The target was a DUF3224 domain-containing protein from a Rhodothermales bacterium, possibly a single domain of it. Its site was a face of β-strands bordered by loops, and the starting design was a helical minibinder of 76 residues.

Target sequence: MSIRALCPFDITEWNETPYGESEGGPRLARTVVRKLFRGDLDGESSAEVLMCQADADNLSAGAGYVASEQVEGSLHGRRGSFVMQHGALAGPSMEPTTFGQIVPGSGTRELQGISGTVEIERTPDGAHILTLDYSLE

Starting binder: NEEEEEEEEIISSPYFKSFLREMREDYPDYFEEFGEEAFRIIIEAFKAFRNASGGYLYEVAYSIASRAIKKLRERQ

In silico complex, binder last:
Amino acid sequence: MSIRALCPFDITEWNETPYGESEGGPRLARTVVRKLFRGDLDGESSAEVLMCQADADNLSAGAGYVASEQVEGSLHGRRGSFVMQHGALAGPSMEPTTFGQIVPGSGTRELQGISGTVEIERTPDGAHILTLDYSLE
Amino acid sequence: NEEEEEEEEIISSPYFKSFLREMREDYPDYFEEFGEEAFRIIIEAFKAFRNASGGYLYEVAYSIASRAIKKLRERQ
């Protein structure tokens, strides 16, 4: 049975470093993102994000990212860490698509055996919310 | 036409309004100096990212729009 956690967070660091640009082609960036969570998760994370703007000369051509993110803290009172991986793709003719999963086997300490799905959203008022639907086995 | 109706839907979106508000707060001089041109940039960037509520996609869109707005001064 899955357990739902609602984890508001703040982004405390966004360090973006371009690593590939070509005229008329995609722009690639490597970004380190740090977060501070509250709510059902009391902790912090660091994410390695690879970002792509599909056409640096055409703003509406599309974009995407993939992220690998290690979380450390207390989830529903259980101390430990886990890794979640997530991403999104967007283009002009499509609704954005997303994915997010806890990497099975990545849990430590009291979170050993954690698995499940990850959703990240931003409300119109600018709040950031992580939603986990997880199991401990 | 359908493109005009799509643009009107985007502009009325609370996600677009929030995006625009943040951009205006971060780059007030650019909006004051370039007005409609800066607004067009944000609409163009947002067309690919309609309802960009998931993950870091909003932040990616923000980064893209920010870079494009800053280039307005480089052209002039």

Binder helix 4 lay across the strands, near target W14, K35 and Y65. Helix 3 sat by the loop carrying target L59 and S60, and helix 2 met target R122 to P124. All structures and effects were computed, and none was measured in an experiment. Each mutant was built on, and compared with, the best design so far, called the incumbent.

With G55T and R67E, both in helix 4, predicted binding was unchanged. Binder E67 removed a positive charge from beside target R27 but scarcely reached it. Binder T55 rested on target T98, without the glycine's backbone hydrogen bond to target I120. Gain and loss may have cancelled, and the starting design remained the incumbent.

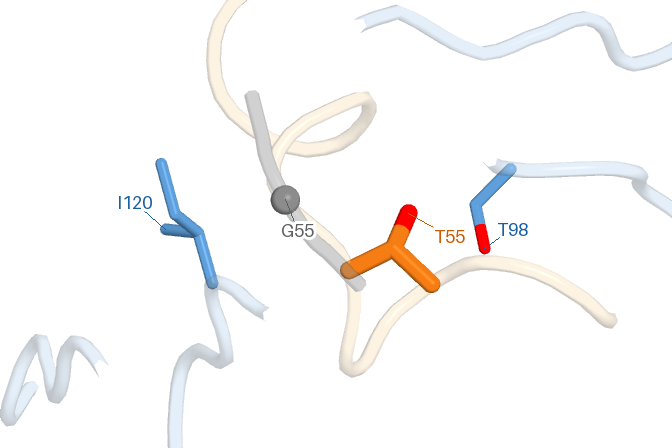
G55T near target T98 and I120, with the old binder overlaid on the new pose, old side chains in gray, new in orange and target residues in blue. The close-ups each come from a single predicted structure, whose polar contacts are dashed; the discussion ignores those that don't recur across predictions.

F49L and S63D also left predicted binding about level. In helix 3, the leucine kept the contact with target A90 but not A63. In helix 4, the aspartate replaced a hydrogen bond to target E16 with a like charge, perhaps offset by a new bond from binder E59 to target H128.

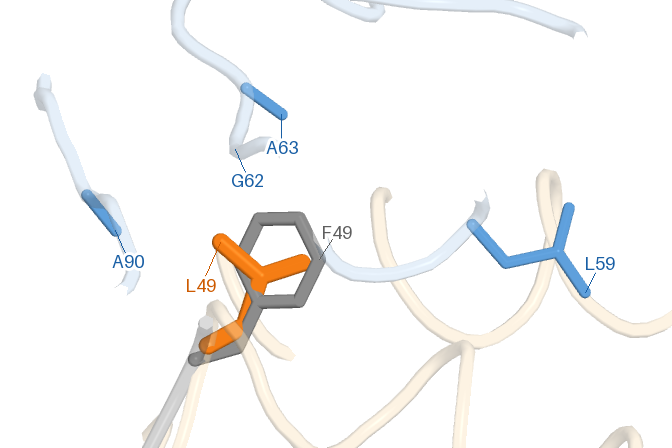
F49L near target L59, A63 and A90.

Y56N, E59Y and R67H, all in helix 4, improved predicted binding. Binder Y56 had lain against target W14, K35 and Y65, whereas the smaller N56 hydrogen-bonded to Y65 and touched T98. The new binder Y59 took over much of the vacated surface, contacting target W14, Y65 and I120 and hydrogen-bonding to K35. Binder H67 stayed against target R27 without the arginine's repelling charge. No swap could be credited alone, and all three were carried forward.

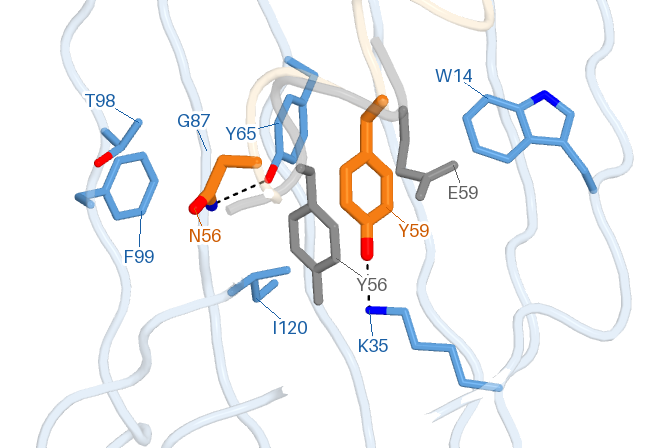
Y56N and E59Y among target W14, K35, Y65 and T98, with the old binder overlaid on the new pose.

S18K, E22D and V60F were predicted to weaken binding greatly, and the binder could no longer be placed reliably. In helix 2, binder S18 had hydrogen-bonded to target R122 and P124, and binder E22 had formed a salt bridge with R122. Binder V60 had fitted against target A63, G64 and Y65, where a phenyl ring may have lacked room.

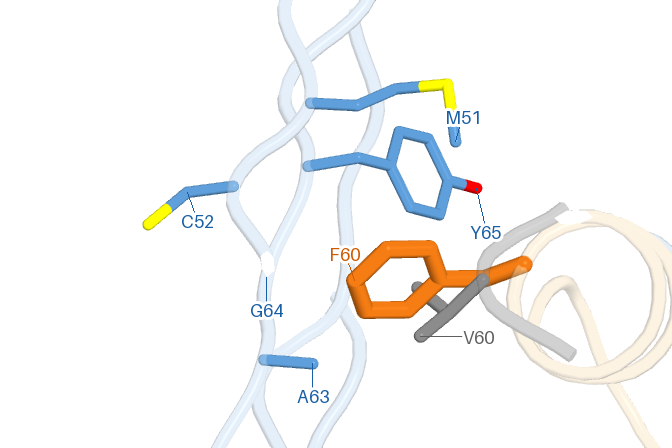
V60F near target M51, A63, G64 and Y65.

For Y15R, R21Y and A68I, predicted binding was sharply reduced, again with no trustworthy arrangement of the complex. Binder Y15 had leaned on target T123 and P124, and binder R21 had bonded to the backbone of target D125, while binder A68 only grazed target L59. Disturbing two helix 2 contacts at once was a plausible cause.

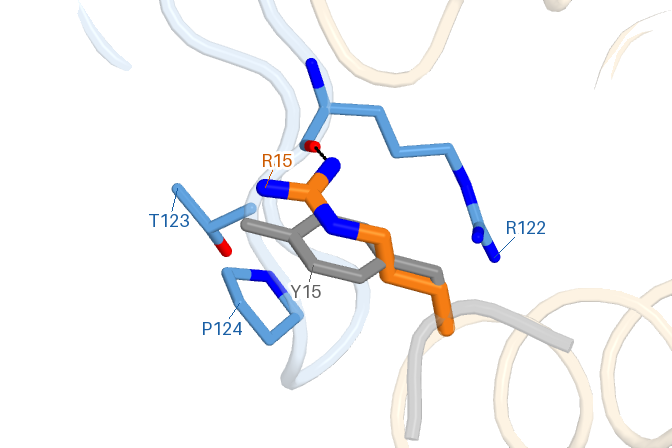
Y15R beside target R122, T123 and P124.

N56S and I64L reduced predicted binding. The serine preserved the hydrogen bond to target Y65, and the leucine added target A63 to its contacts with Q53 and L59, so neither obviously explained the decline. Elsewhere, binder S63 lost its bonds to target R27, and binder F19 left target R122.

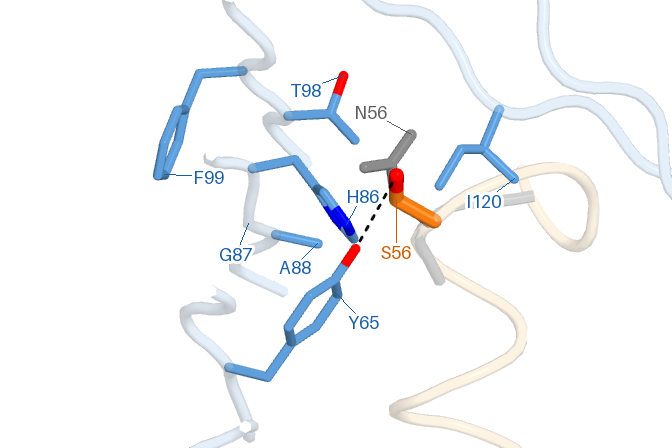
N56S near target Y65, T98 and I120.

A52L and Y62K were predicted to strengthen binding. In the loop before helix 4, binder L52 reached target R122, where the alanine had made no lasting contact. Binder K62 lay against target W14 as the tyrosine had, a setting that can suit lysine's long chain and positive charge. The pair joined the incumbent, their separate shares unknown.

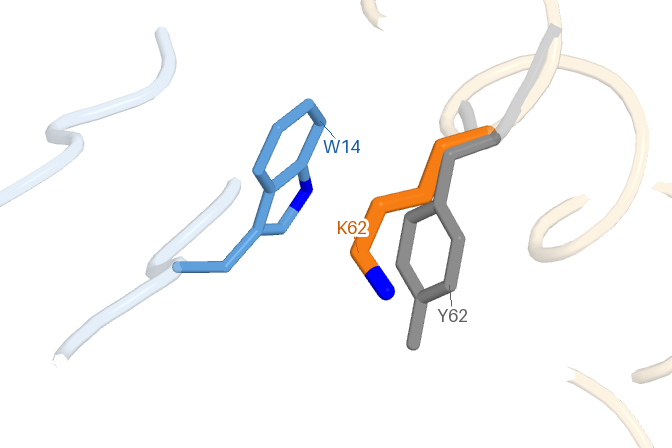
Y62K against target W14.

Y15L, S53A and L57E brought a large reduction in predicted binding. Binder L15 kept target P124 but lost T123 and the backbone bond to R122, and binder A53 lost its own backbone bond to that arginine. Binder E57 put a charge against nonpolar target P96. The loosened hold around target R122 may have been costly.

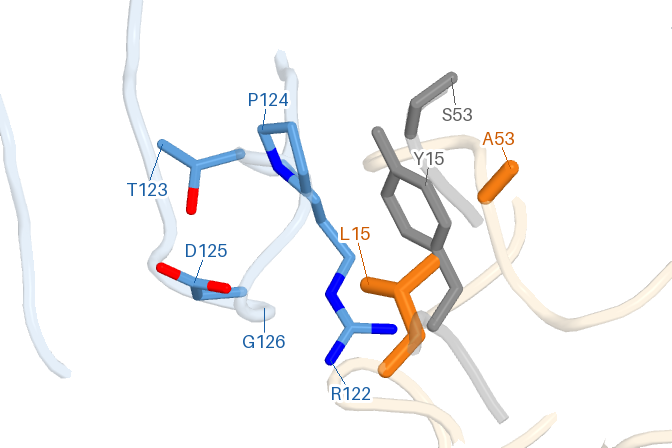
Y15L and S53A along target R122 to G126.

With I41L, L52M and A68W, predicted binding was reduced. Binder W68 spread over target A56, D57 and L59, but binder M52 gave up the contact with target R122, and binder L41 no longer brushed target L59. The extra aromatic surface apparently did not compensate.

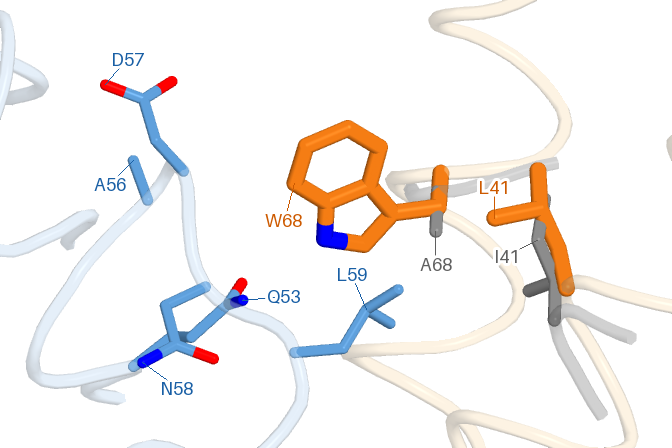
A68W and I41L near target A56, D57 and L59.

A45V, R50G and S53K improved predicted binding and were carried forward. The contacts offered little explanation. Binder V45, like the alanine, only skimmed target L59, position 50 had no regular partner before or after, and binder K53 kept the backbone bond to target R122. The glycine might have eased the turn into helix 4.

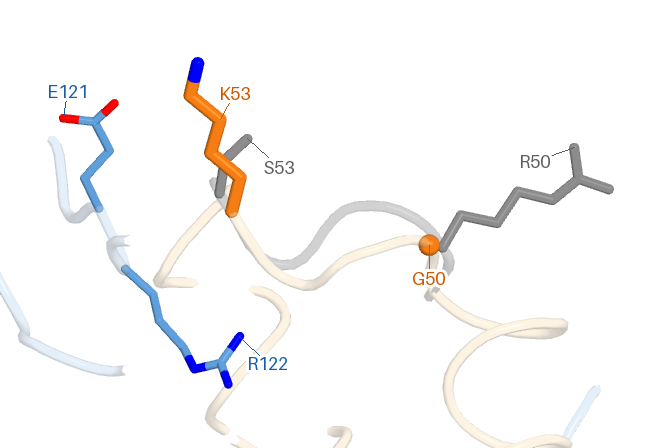
S53K and R50G near target E121 and R122.

Y15K, N56D and Y59N were predicted to weaken binding substantially. Binder D56 gained a salt bridge with target K35 but came close to negatively charged target E69. Binder N59 retained only target W14 from the tyrosine's broad patch. Binder K15 touched target R122 but left T123 and P124, and neighboring helix 2 contacts disappeared too, so two parts of the interface had thinned together.

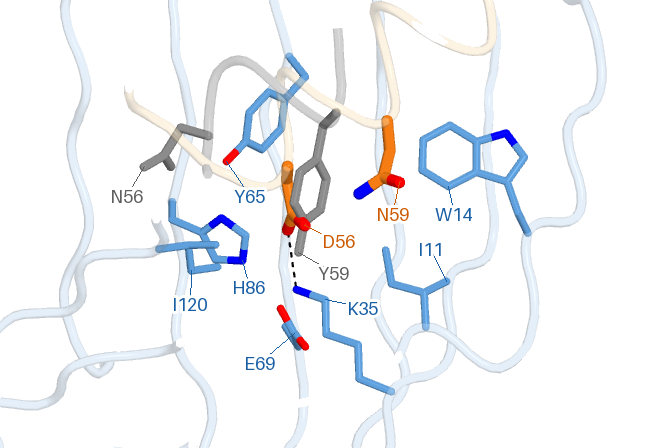
N56D and Y59N among target W14, K35, Y65 and E69.

Predicted binding was also much reduced by Y15K, S18A and K53I. Without a hydroxyl, binder A18 made neither of the serine's hydrogen bonds to target R122 and P124. Binder K15 and I53 both lost their backbone bonds to target R122. This stretch of the target seemed to depend on well-placed polar partners.

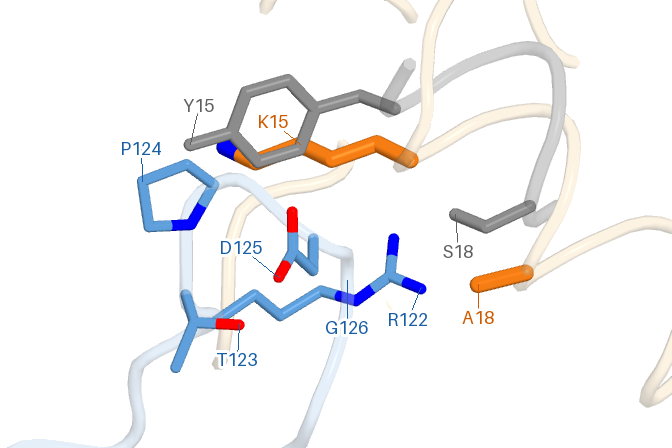
S18A and Y15K along target R122 to G126.

R21M, K53I and Y59F reduced predicted binding. Binder F59 preserved most of the ring's contacts but could not hydrogen-bond to target K35. Binder M21 lost the bond to target D125, and binder I53 again lacked the backbone bond to target R122, although binder G54 formed one. Each swap had removed a hydrogen bond, and any could have mattered.

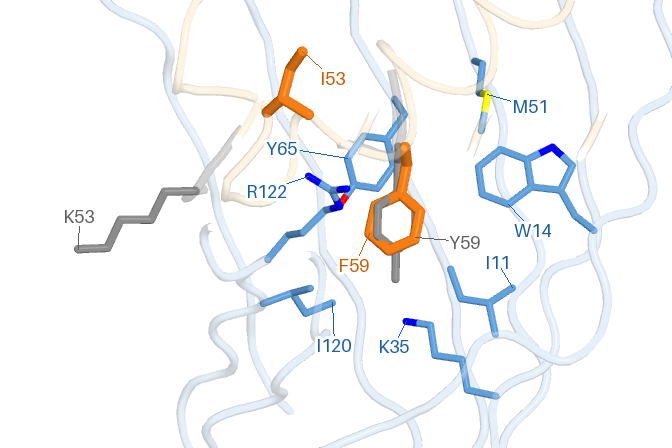
Y59F and K53I with target W14, K35, Y65 and R122.

A48V and K71R left predicted binding essentially unchanged. Binder V48 added target L59 to its contact with S60. Binder R71 kept the salt bridge with target D57 and also bonded to the backbone of target A56. These additions at the rim did not displace the incumbent.

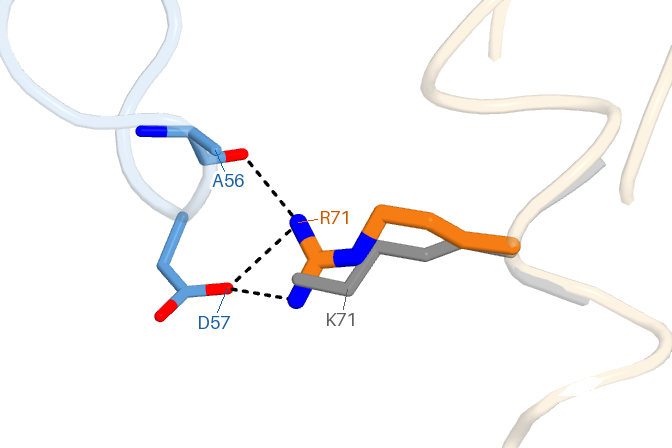
K71R beside target A56 and D57.

I41V, F49A and Y59L were predicted to weaken binding. Binder L59 still touched target W14 and Y65, but not K35, H86 or I120. Binder A49 lost target A63 and hardly reached A90. Shrinking two aromatic side chains probably outweighed the new contact between binder V41 and target L59.

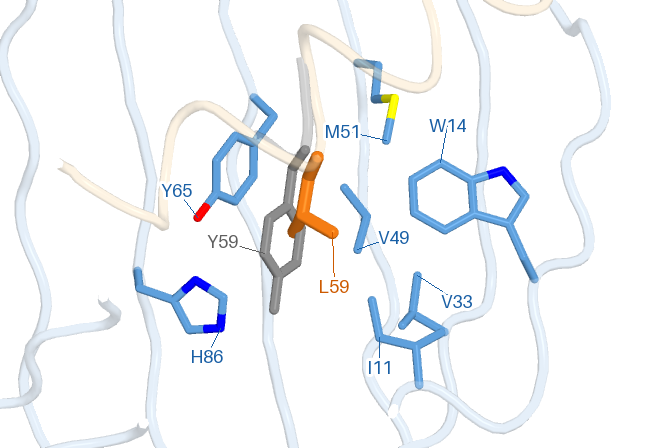
Y59L near target W14, Y65 and H86.

With A48D, K62P and I64T, predicted binding was greatly reduced. Binder D48 brought a charge against target L59, and binder T64 kept target Q53 but lost L59. Binder P62 still touched target W14, but proline cannot donate a backbone hydrogen bond and may have distorted helix 4. Farther away, helix 2 lost bonds to target R122 and P124.

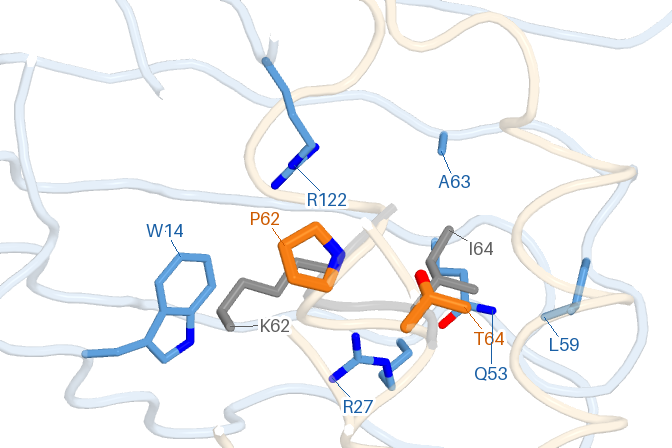
I64T and K62P with target W14, Q53 and L59.

S18D, G55P and S63G were predicted to weaken binding severely, even though binder D18 formed a salt bridge with target R122. Binder P55 lost the backbone bond to target I120, which shifted to binder N56. Binder G63 gave up the side-chain bonds to target E16 and R27 and the contact with M51. Glycine in mid-helix may also have been destabilizing.

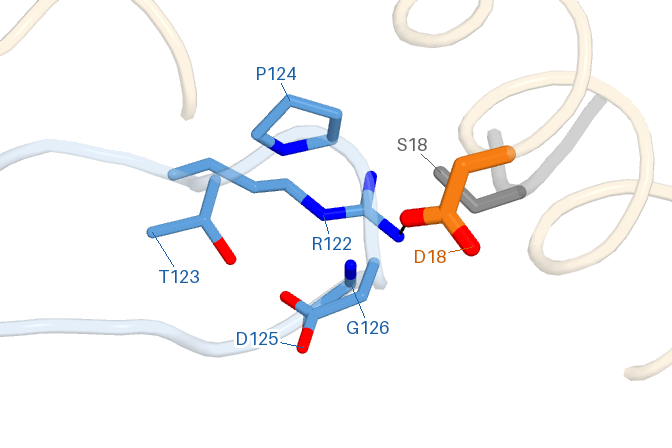
S18D along target R122 to G126.

For Y15Q and G54I, predicted binding was about the same, and the incumbent stood. Binder Q15 stayed against target P124 and made a backbone bond there in place of the one to R122, while binder I54 only grazed target T98 and I120. An aromatic ring was therefore apparently not essential at position 15.

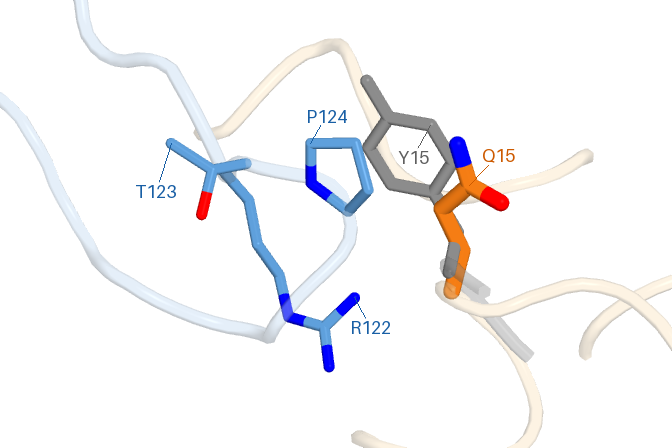
Y15Q beside target R122, T123 and P124.

P14A, R21E and F49L likewise left predicted binding unchanged. Binder A14 still met target P124, binder E21 lost the bond to target D125, and binder L49 retreated from target A63 and most of A90. These contacts appeared dispensable, unless a renewed contact between binder L52 and target R122 masked their loss.

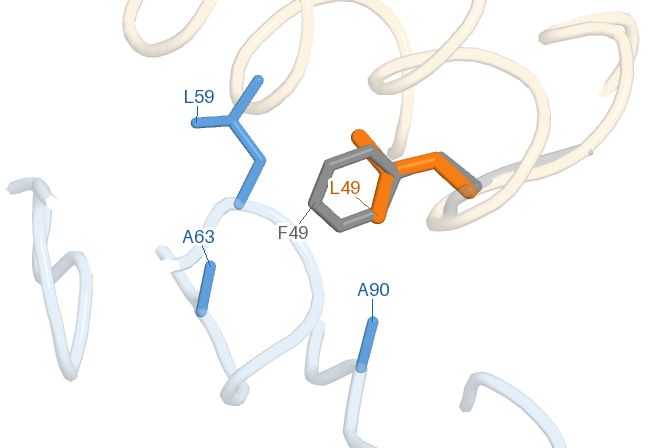
F49L near target L59, A63 and A90.

The best design overall carried A45V, R50G, A52L, S53K, Y56N, E59Y, Y62K and R67H. Its predicted binding was greatly improved over the start, and its interface was modelled with confidence.

Final binder: NEEEEEEEEIISSPYFKSFLREMREDYPDYFEEFGEEAFRIIIEVFKAFGNLKGGNLYYVAKSIASHAIKKLRERQ

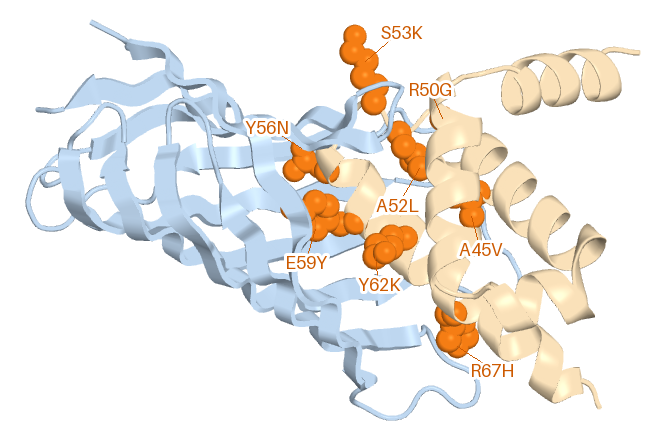
The final complex, with the target in pale blue, the binder in pale orange and side chains that differ from the start as orange spheres.

Because swaps always came in groups, the lessons for single positions remained inferences. On the strand face, the predictions favored tyrosine at binder position 59, covering target W14, Y65, H86 and I120 and bonding to K35, with a compact, neutral asparagine at 56. Along the rest of helix 4 they favored a small nonpolar residue at 60, serine at 63 for target E16 and R27, and a branched hydrophobic residue at 64. Lysine suited 62 against target W14, histidine suited 67 by target R27, and either lysine or arginine at 71 paired with target D57.

At the edge formed by target I120 to D125, the predictions favored a network of hydrogen bonds, from serine at binder position 18 and the backbone at 53 and 55, with tyrosine or glutamine at 15. They argued against proline in helix 4 or glycine in its middle, bulk at 60, a smaller side chain at 59, isoleucine at 53, and new charges at 15, 18 or beside nonpolar target residues.